Nanobody edits against bacterial acyl carrier protein

The target is bacterial acyl carrier protein: MKEIILSILLSIRPEAEFKQSVNFLEDGYLDSFDIIILVSELEKEFNILIPGEQVSPENFMNISTIVSLLDSLINK

The starting nanobody, numbered sequentially along its chain: DVQLVESGGGSVQAGGSLRLSCAASGRTSSIAVYAWFRQAPGKEREFVVAISLKRGITSYADSVKGRFTISVDNAKDTVYLQMNSLKPEDTAVYYCAAIEEIAGVGFFLPYWGLGTQVTVSS

This is the structural model for those sequences.
Amino acid sequence: MKEIILSILLSIRPEAEFKQSVNFLEDGYLDSFDIIILVSELEKEFNILIPGEQVSPENFMNISTIVSLLDSLINK
Amino acid sequence: DVQLVESGGGSVQAGGSLRLSCAASGRTSSIAVYAWFRQAPGKEREFVVAISLKRGITSYADSVKGRFTISVDNAKDTVYLQMNSLKPEDTAVYYCAAIEEIAGVGFFLPYWGLGTQVTVSS
């Protein structure tokens, strides 16, 4: 799962060091446009719907929080 | 708040064209992104296209690339979706979305329109 998420992130921002980041927003790696693309790519890849209320800084700030969000949506 | 009103939907034969409009009103000066999504009957909502006003870049879903074009008239706060070479699988309710960027907040929820129906018959 983490490698797939990293691949998607690098397709959006190939210059960013996502693997080392604990907060993508604080590090300036993603903006609002990037988040829309990321959500769309994650929904397609994992065949899920990410509710709008879960599109939040707490859920999307690093790879580990994204993994936790996806696990909760896949295993519901 | 931001209000979005879609128009331009309708019925068309396969191979035809339609142009959707989405008029934004309210607090439009802080909108950073416009997007179009669609939802076919019995399916999940699907991303179609987004445009960043700040960066001037677009991203299209693979299924529409080369056939659909997004554009923005900032003077009218209106976003358009030109849909060419329409196929029956393009049949869906099309939703306009806008994302406001507020300094110091990071992410925030998108605003959605009510949707406009597009029907493509073979």
């Amino acid at each position: 799962m983490k490698e797939i998420i990293l691949s998607i992130l690098l397709s959006i921002r190939p210059e960013a060091e996502f693997k080392q980041s604990v907060n993508f927003l604080e590090d300036g790696y993603l903006d609002s446009f990037d988040i829309i693309i990321l959500v769309s790519e994650l929904e397609k890849e994992f065949n899920i719907l990410i509710p709008g209320e879960q599109v939040s800084p707490e859920n999307f700030m690093n790879i580990s929080t994204i993994v936790s969000l996806l696990d909760s949506l896949i295993n519901k | 708040d931001v209000q979005l009103v879609e128009s331009g939907g309708g019925s068309v034969q396969a191979g035809g064209s339609l142009r959707l409009s989405c008029a934004a009103s309210g607090r439009t000066s802080s909108i950073a992104v416009y997007a179009w999504f669609r939802q076919a009957p019995g399916k999940e909502r699907e991303f179609v296209v987004a445009i960043s006003l700040k960066r001037g870049i677009t991203s299209y879903a693979d299924s529409v690339k080369g056939r659909f074009t997004i554009s923005v008239d900032n003077a009218k706060d209106t976003v358009y979706l030109q849909m060419n070479s329409l196929k029956p699988e393009d049949t869906a309710v099309y939703y306009c979305a806008a994302i406001e960027e507020i300094a110091g907040v990071g992410f925030f929820l998108p605003y959605w329109g009510l949707g406009t129906q597009v029907t493509v018959s073979s």

All structures and binding changes here are computed predictions, unconfirmed by measurement.

1. Q: Where is the V33Y + K54E + S59F mutant predicted to land relative to the starting parent sequence? A: Below it. In the parent, binder Val33 rests on target Ser32 and Phe33, Lys54 grazes target Asp31, and Ser59 meets target Ile37. The mutant has no reliable modelled placement, so contacts cannot assign the blame. The parent stays.

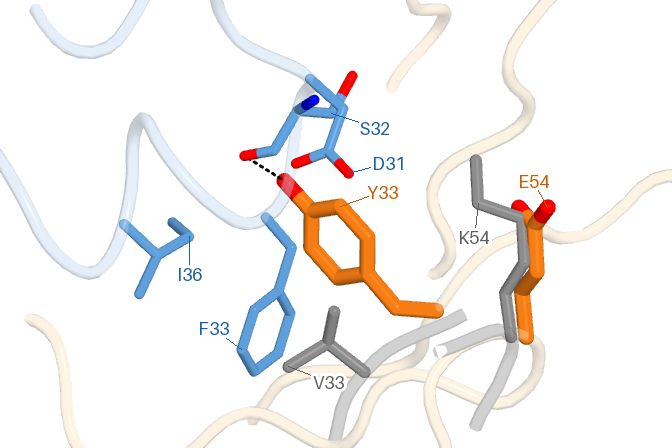
V33Y and K54E near target Asp31, Ser32, Phe33 and Ile36, with old side chains gray, new ones orange and target residues blue. Throughout, dashed lines are the polar contacts of just the one model drawn; the description keeps to bonds found in a majority of the models.

2. Q: How should I51L + S59N + L109I rank against the parent sequence in predicted binding? A: About level with it. In the binder's CDR2, Asn59 keeps target Ile37 and adds Phe33, to no evident benefit. Binder position 51 still only brushes that ring, and 109 has no lasting contact. The edits are dropped.

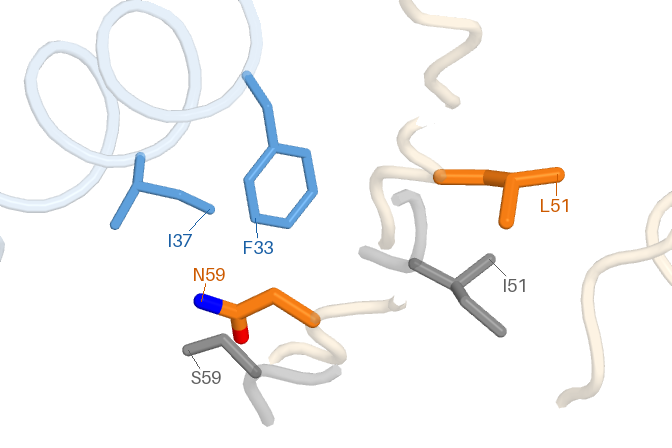
S59N and I51L beside target Phe33 and Ile37.

3. Q: Does I57K + F108N + P110F gain or lose predicted affinity? A: It gains affinity. In the binder's CDR3, Pro110 had no stable partner, whereas Phe110 lies against target Ile36, Val39 and Val55. Binder position 108 trades a glancing contact with target Ser32 for others along Val55 to Pro57, and Lys57 keeps isoleucine's contact with target Phe33. The nanobody shifts, bringing its Ala35, Phe37 and Glu44 against target Ile36, Ser40 and Lys44 respectively, while its Arg55 loses a salt bridge to target Asp34. Covering a hydrophobic patch with a ring plausibly helps, but no edit is isolated. This mutant becomes the parent.

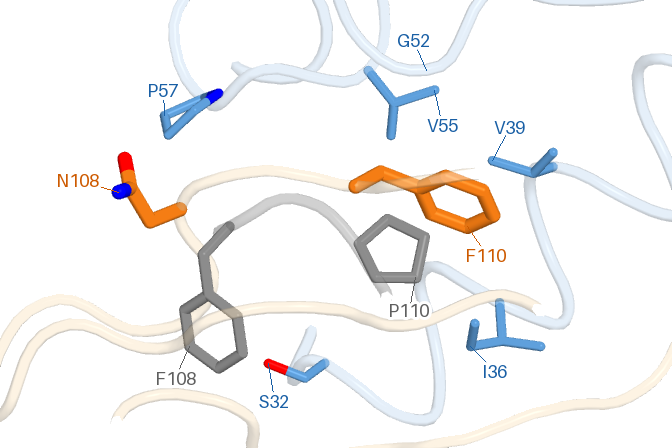
F108N and P110F with target Ser32, Ile36, Val39, Gly52, Val55 and Pro57.

4. Q: Would F107Y be expected to bind more weakly than the parent sequence, or more strongly? A: More weakly, most likely. Binder Phe107, in CDR3, nestles among target Leu25, Ser32, Ile35, Val55, Ser56 and Pro57; tyrosine retains only Pro57. Binder Trp112 also loses its hydrogen bond to the backbone of target Ile50. This largely nonpolar site seems to accommodate the added hydroxyl poorly. Phe107 stays.

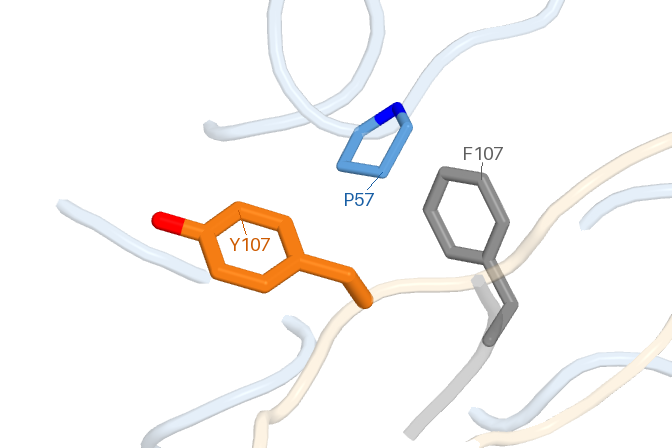
F107Y near target Pro57, with the old binder laid onto the new pose.

5. Q: Which is predicted to bind more strongly, S52L + K57R + L109Y or the parent sequence? A: The parent. In the binder's CDR2, Leu52 makes fuller contact with target Phe33 than serine did, and Arg57 meets that ring as lysine did. Binder Tyr109 gives up leucine's faint touch on target Val55. These contacts do not explain the loss, and the edits are discarded.

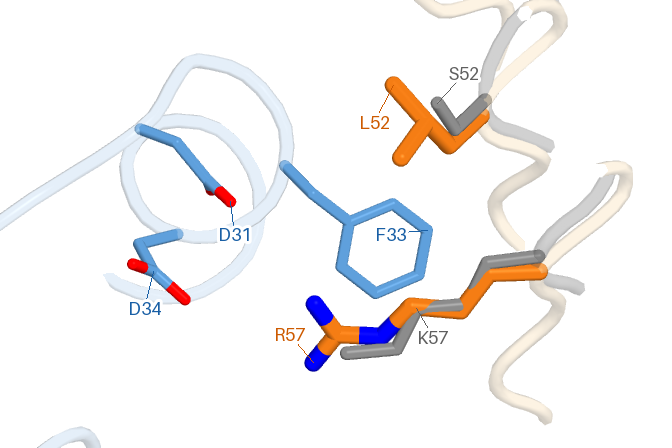
K57R and S52L beside target Asp31, Phe33 and Asp34.

6. Q: Which word fits the predicted binding of V33Y alone, stronger or weaker? A: Stronger. Like the valine it replaces, Tyr33 in the binder's CDR1 touches target Ser32, Phe33 and Ile36, but the larger side chain may cover them more fully. Binder Phe47 gains a backbone hydrogen bond with target Ser40, while Lys57 leaves target Phe33 and Ile99 leaves target Ser32 and Ile35. An edit from the failed first mutant thus helps alone, in a changed parent. It is carried forward.

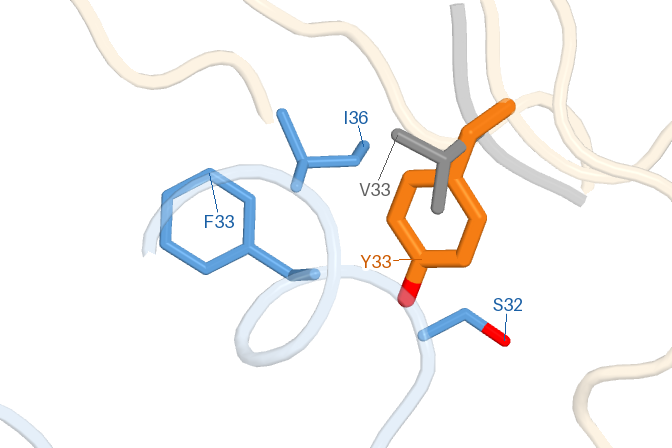
V33Y against target Ser32, Phe33 and Ile36.

7. Q: Where does Y33L + S52T + S59T land relative to the parent sequence? A: Below it, by prediction. Binder Leu33 keeps tyrosine's partners, position 52 still lacks a lasting contact, and Thr59 meets target Phe33 as serine did. Binder Ile99 and Phe107 even recover contacts, so the interface offers no clear explanation. The parent stands.

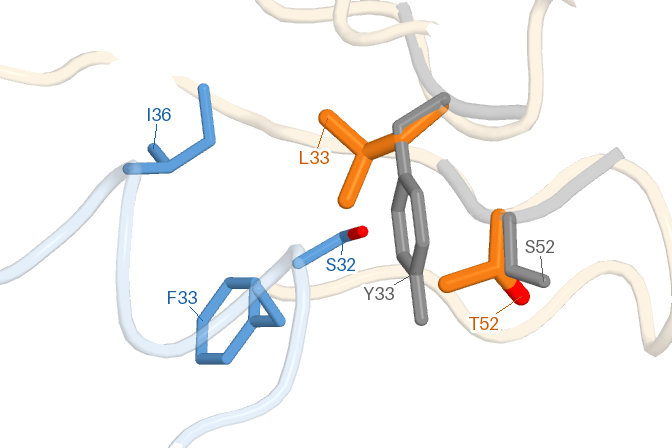
Y33L and S52T with target Ser32, Phe33 and Ile36.

8. Q: How should A35F + A50G + F107Q rank against the parent sequence in modelled binding? A: Far below it. Binder Gln107 holds none of phenylalanine's contacts around target Ile35 and Val55. Binder Phe35 reaches target Phe33 as well as alanine's partner Ile36, while Gly50 nearly lets go of target Phe33. The nanobody moves, its Phe37 leaving target Ile36 and Ser40 and its Arg55 approaching the similarly positive target Arg13. Lost hydrophobic contact and crowding could both contribute. Nothing is kept.

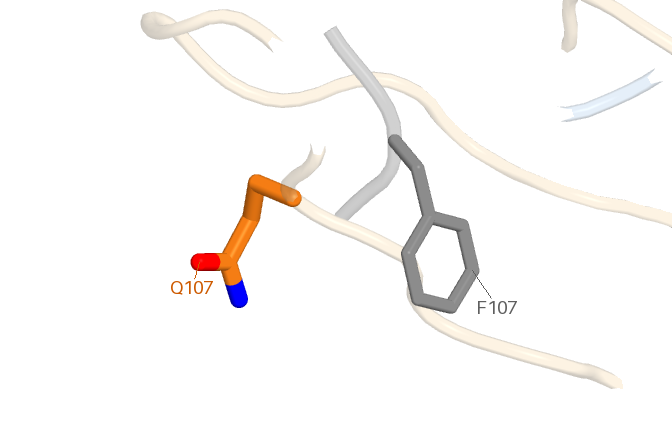
F107Q, with the old binder laid onto the new pose and no target residue near enough to draw.

9. Q: Does A50L + F107L + N108G gain or lose predicted affinity? A: It loses a great deal, and no dependable complex emerges. In the parent, binder Ala50 sits against target Phe33, Phe107 spans the patch around target Ile35 and Val55, and Asn108 skims its edge. Extra bulk at 50, the missing ring at 107 or a looser loop might be responsible. The parent stays.

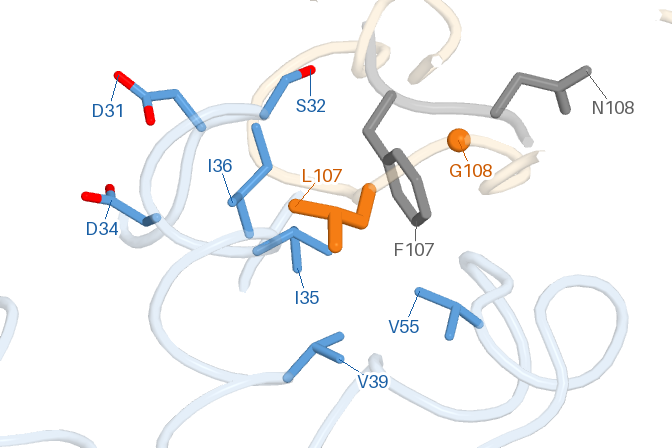
F107L and N108G laid onto the earlier design's pose, near target Ser32, Ile35, Ile36, Val39 and Val55.

10. Q: Would S59T + A103P + L109K be expected to bind more weakly than the parent sequence, or more strongly? A: Much more strongly, most likely. The contacts do not show why: binder position 59 still meets target Phe33, 103 has no regular partner, and 109 still grazes target Val55. Binder Phe107 even loses target Ser32. Proline might stiffen CDR3, and lysine might suit an exposed position better than leucine, but neither idea is tested alone. All three edits enter the parent.

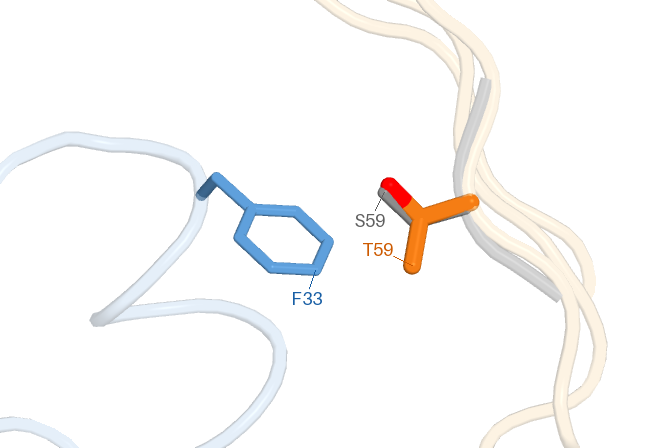
S59T beside target Phe33.

11. Q: Which is predicted to bind more strongly, Y33L or the parent sequence? A: Neither; they look equivalent. Binder Leu33 covers target Ser32, Phe33 and Ile36 as tyrosine does, while Ile99 regains target Ser32 and Ile35, and Phe107 regains target Leu25. Nonpolar bulk at binder position 33 apparently suffices without a ring, so leucine alone may not explain the seventh mutant's loss. Tyr33 is retained.

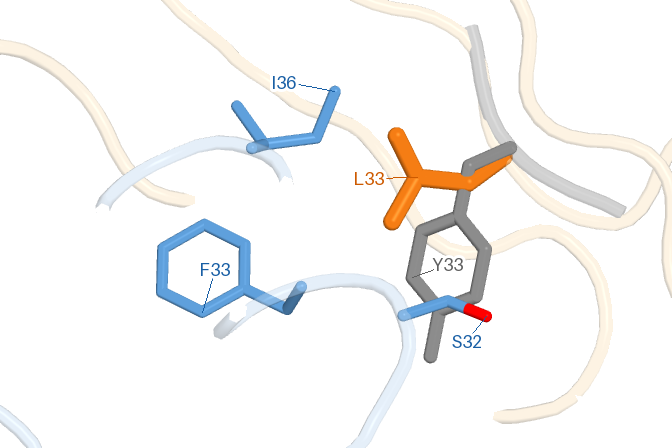
Y33L against target Ser32, Phe33 and Ile36.

12. Q: Which word fits the predicted binding of Y33V + T59S + F110L, stronger or weaker? A: Weaker. Binder Val33 no longer reaches target Ile36, Phe47 loses its backbone hydrogen bond with target Ser40, and Trp112 leaves target Val39. Binder Ser59 keeps target Phe33, and Leu110 adds target Gly52 to Val55. The loss fits the earlier preference for tyrosine over valine, though the other edits may share in it. The parent is unchanged.

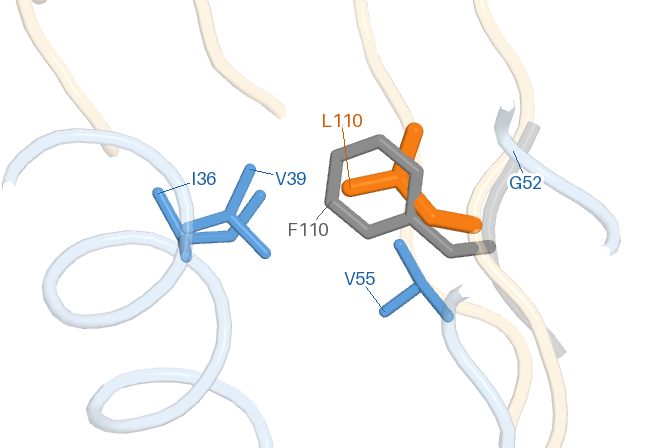
F110L among target Ile36, Val39, Gly52 and Val55.

13. Q: Where is Y33H + I99V + E101Y predicted to land relative to the parent sequence? A: Below it. Binder His33 keeps tyrosine's partners and adds hydrogen bonds to target Ser32 and the Phe33 backbone. In CDR3, Val99 still meets target Ile36, but Tyr101 only brushes target Ser32, to which glutamate was hydrogen-bonded. The new polar contacts may not repay that loss and the reduced nonpolar bulk. These edits are dropped.

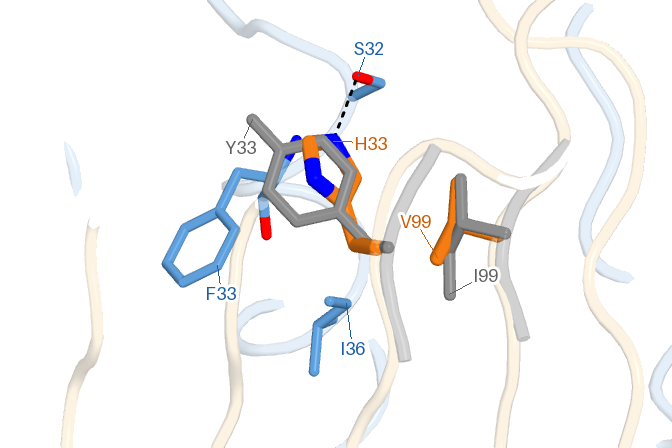
Y33H and I99V with target Ser32, Phe33 and Ile36.

14. Q: How should I99F rank against the parent sequence in computed binding? A: Far below it. Binder Ile99 rests against Ile36 on a target helix, and with phenylalanine the nanobody cannot be placed convincingly. Both side chains are hydrophobic, so the ring's size or shape is the likely problem. Ile99 stays.

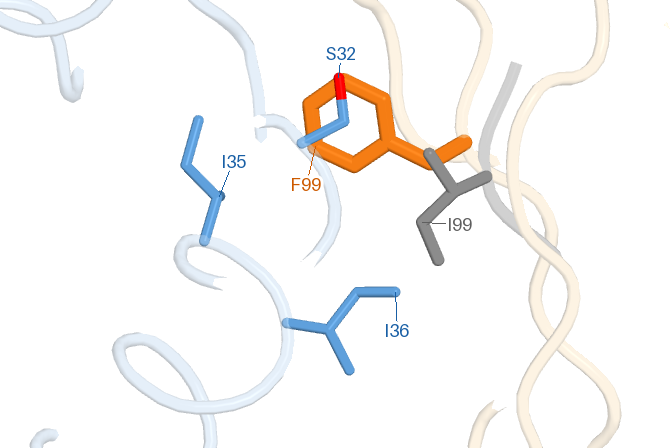
I99F near target Ser32, Ile35 and Ile36.

15. Q: Does Y33W gain or lose predicted affinity? A: It loses heavily. Binder Tyr33 fits against target Ser32, Phe33 and Ile36, whereas tryptophan yields no trustworthy placement. A space that accepts leucine or tyrosine is probably too tight for a double ring. Tyr33 remains.

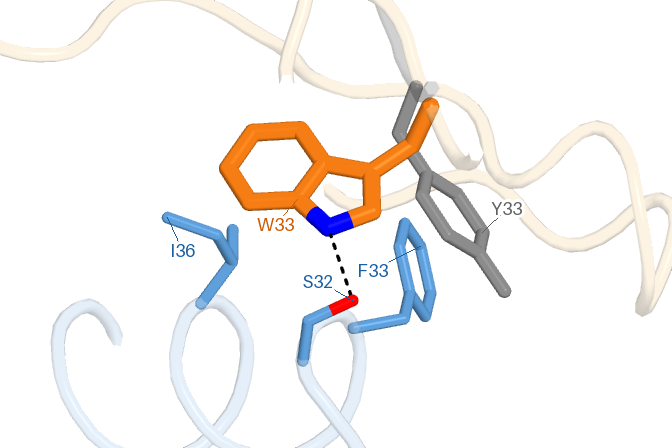
Y33W beside target Ser32, Phe33 and Ile36.

16. Q: Which word fits the predicted binding of I99K + N108S + F110L, stronger or weaker? A: Far weaker. In the parent, binder Ile99 meets target Ile36, Asn108 skims target Ser56 and Pro57, and Phe110 lies on target Val55. The mutant gives no reliable complex to compare. A charge beside target Ile36 is a reasonable suspect, but it is not isolated, and F110L also appeared in an earlier loss. The parent stands.

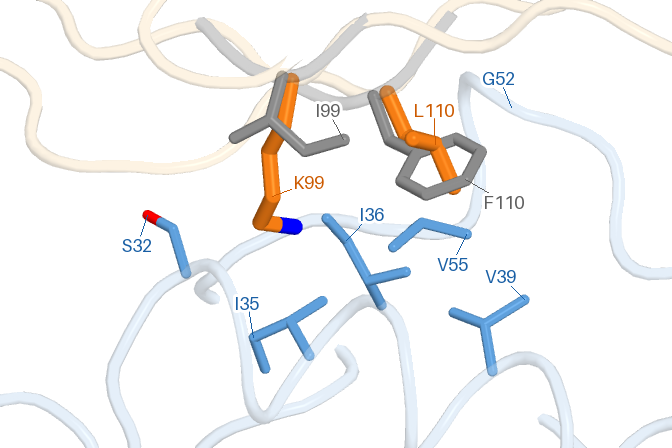
I99K and F110L laid onto the earlier design's pose, near target Ile35, Ile36, Val39, Gly52 and Val55.

The best design is the tenth mutant, which carries V33Y + I57K + S59T + A103P + F108N + L109K + P110F. It has a confidently modelled interface and is predicted to bind far better than the start: DVQLVESGGGSVQAGGSLRLSCAASGRTSSIAYYAWFRQAPGKEREFVVAISLKRGKTTYADSVKGRFTISVDNAKDTVYLQMNSLKPEDTAVYYCAAIEEIPGVGFNKFYWGLGTQVTVSS

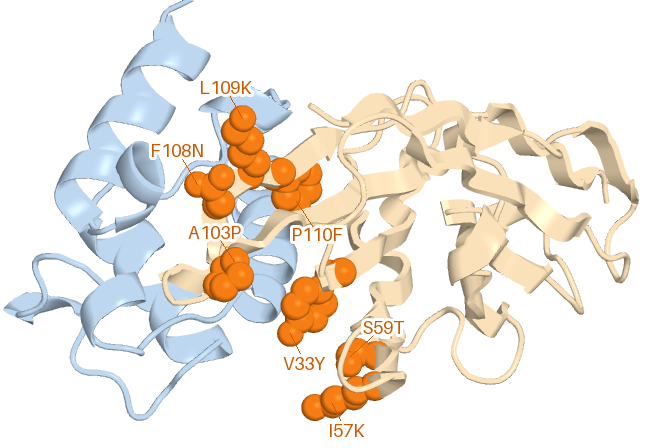
The final complex, with the target pale blue, the binder pale orange and side chains that differ from the start as orange spheres.

What does this target want? The predictions favor closely fitted hydrophobic cover for its helix from Ser32 to Ser40. The binder supplies this with tyrosine or leucine at 33, isoleucine at 99, small alanines at 35 and 50, and framework Phe37 and Phe47. For the neighboring target patch around Val55, they favor phenylalanine at binder position 107 and, less certainly, at 110.

Polar contacts border this core: binder Glu101 hydrogen-bonds to target Ser32, Arg45 pairs with target Glu43, and Trp112 bonds to the backbone of target Ile50, though none was edited alone. Binder Thr59, Pro103 and Lys109 are favored as a set. The predictions argue against tryptophan at binder position 33, phenylalanine at 99 and tyrosine at 107 and, from combined edits only, against charge at 99, bulk at 35 or 50, and removing the ring at 107.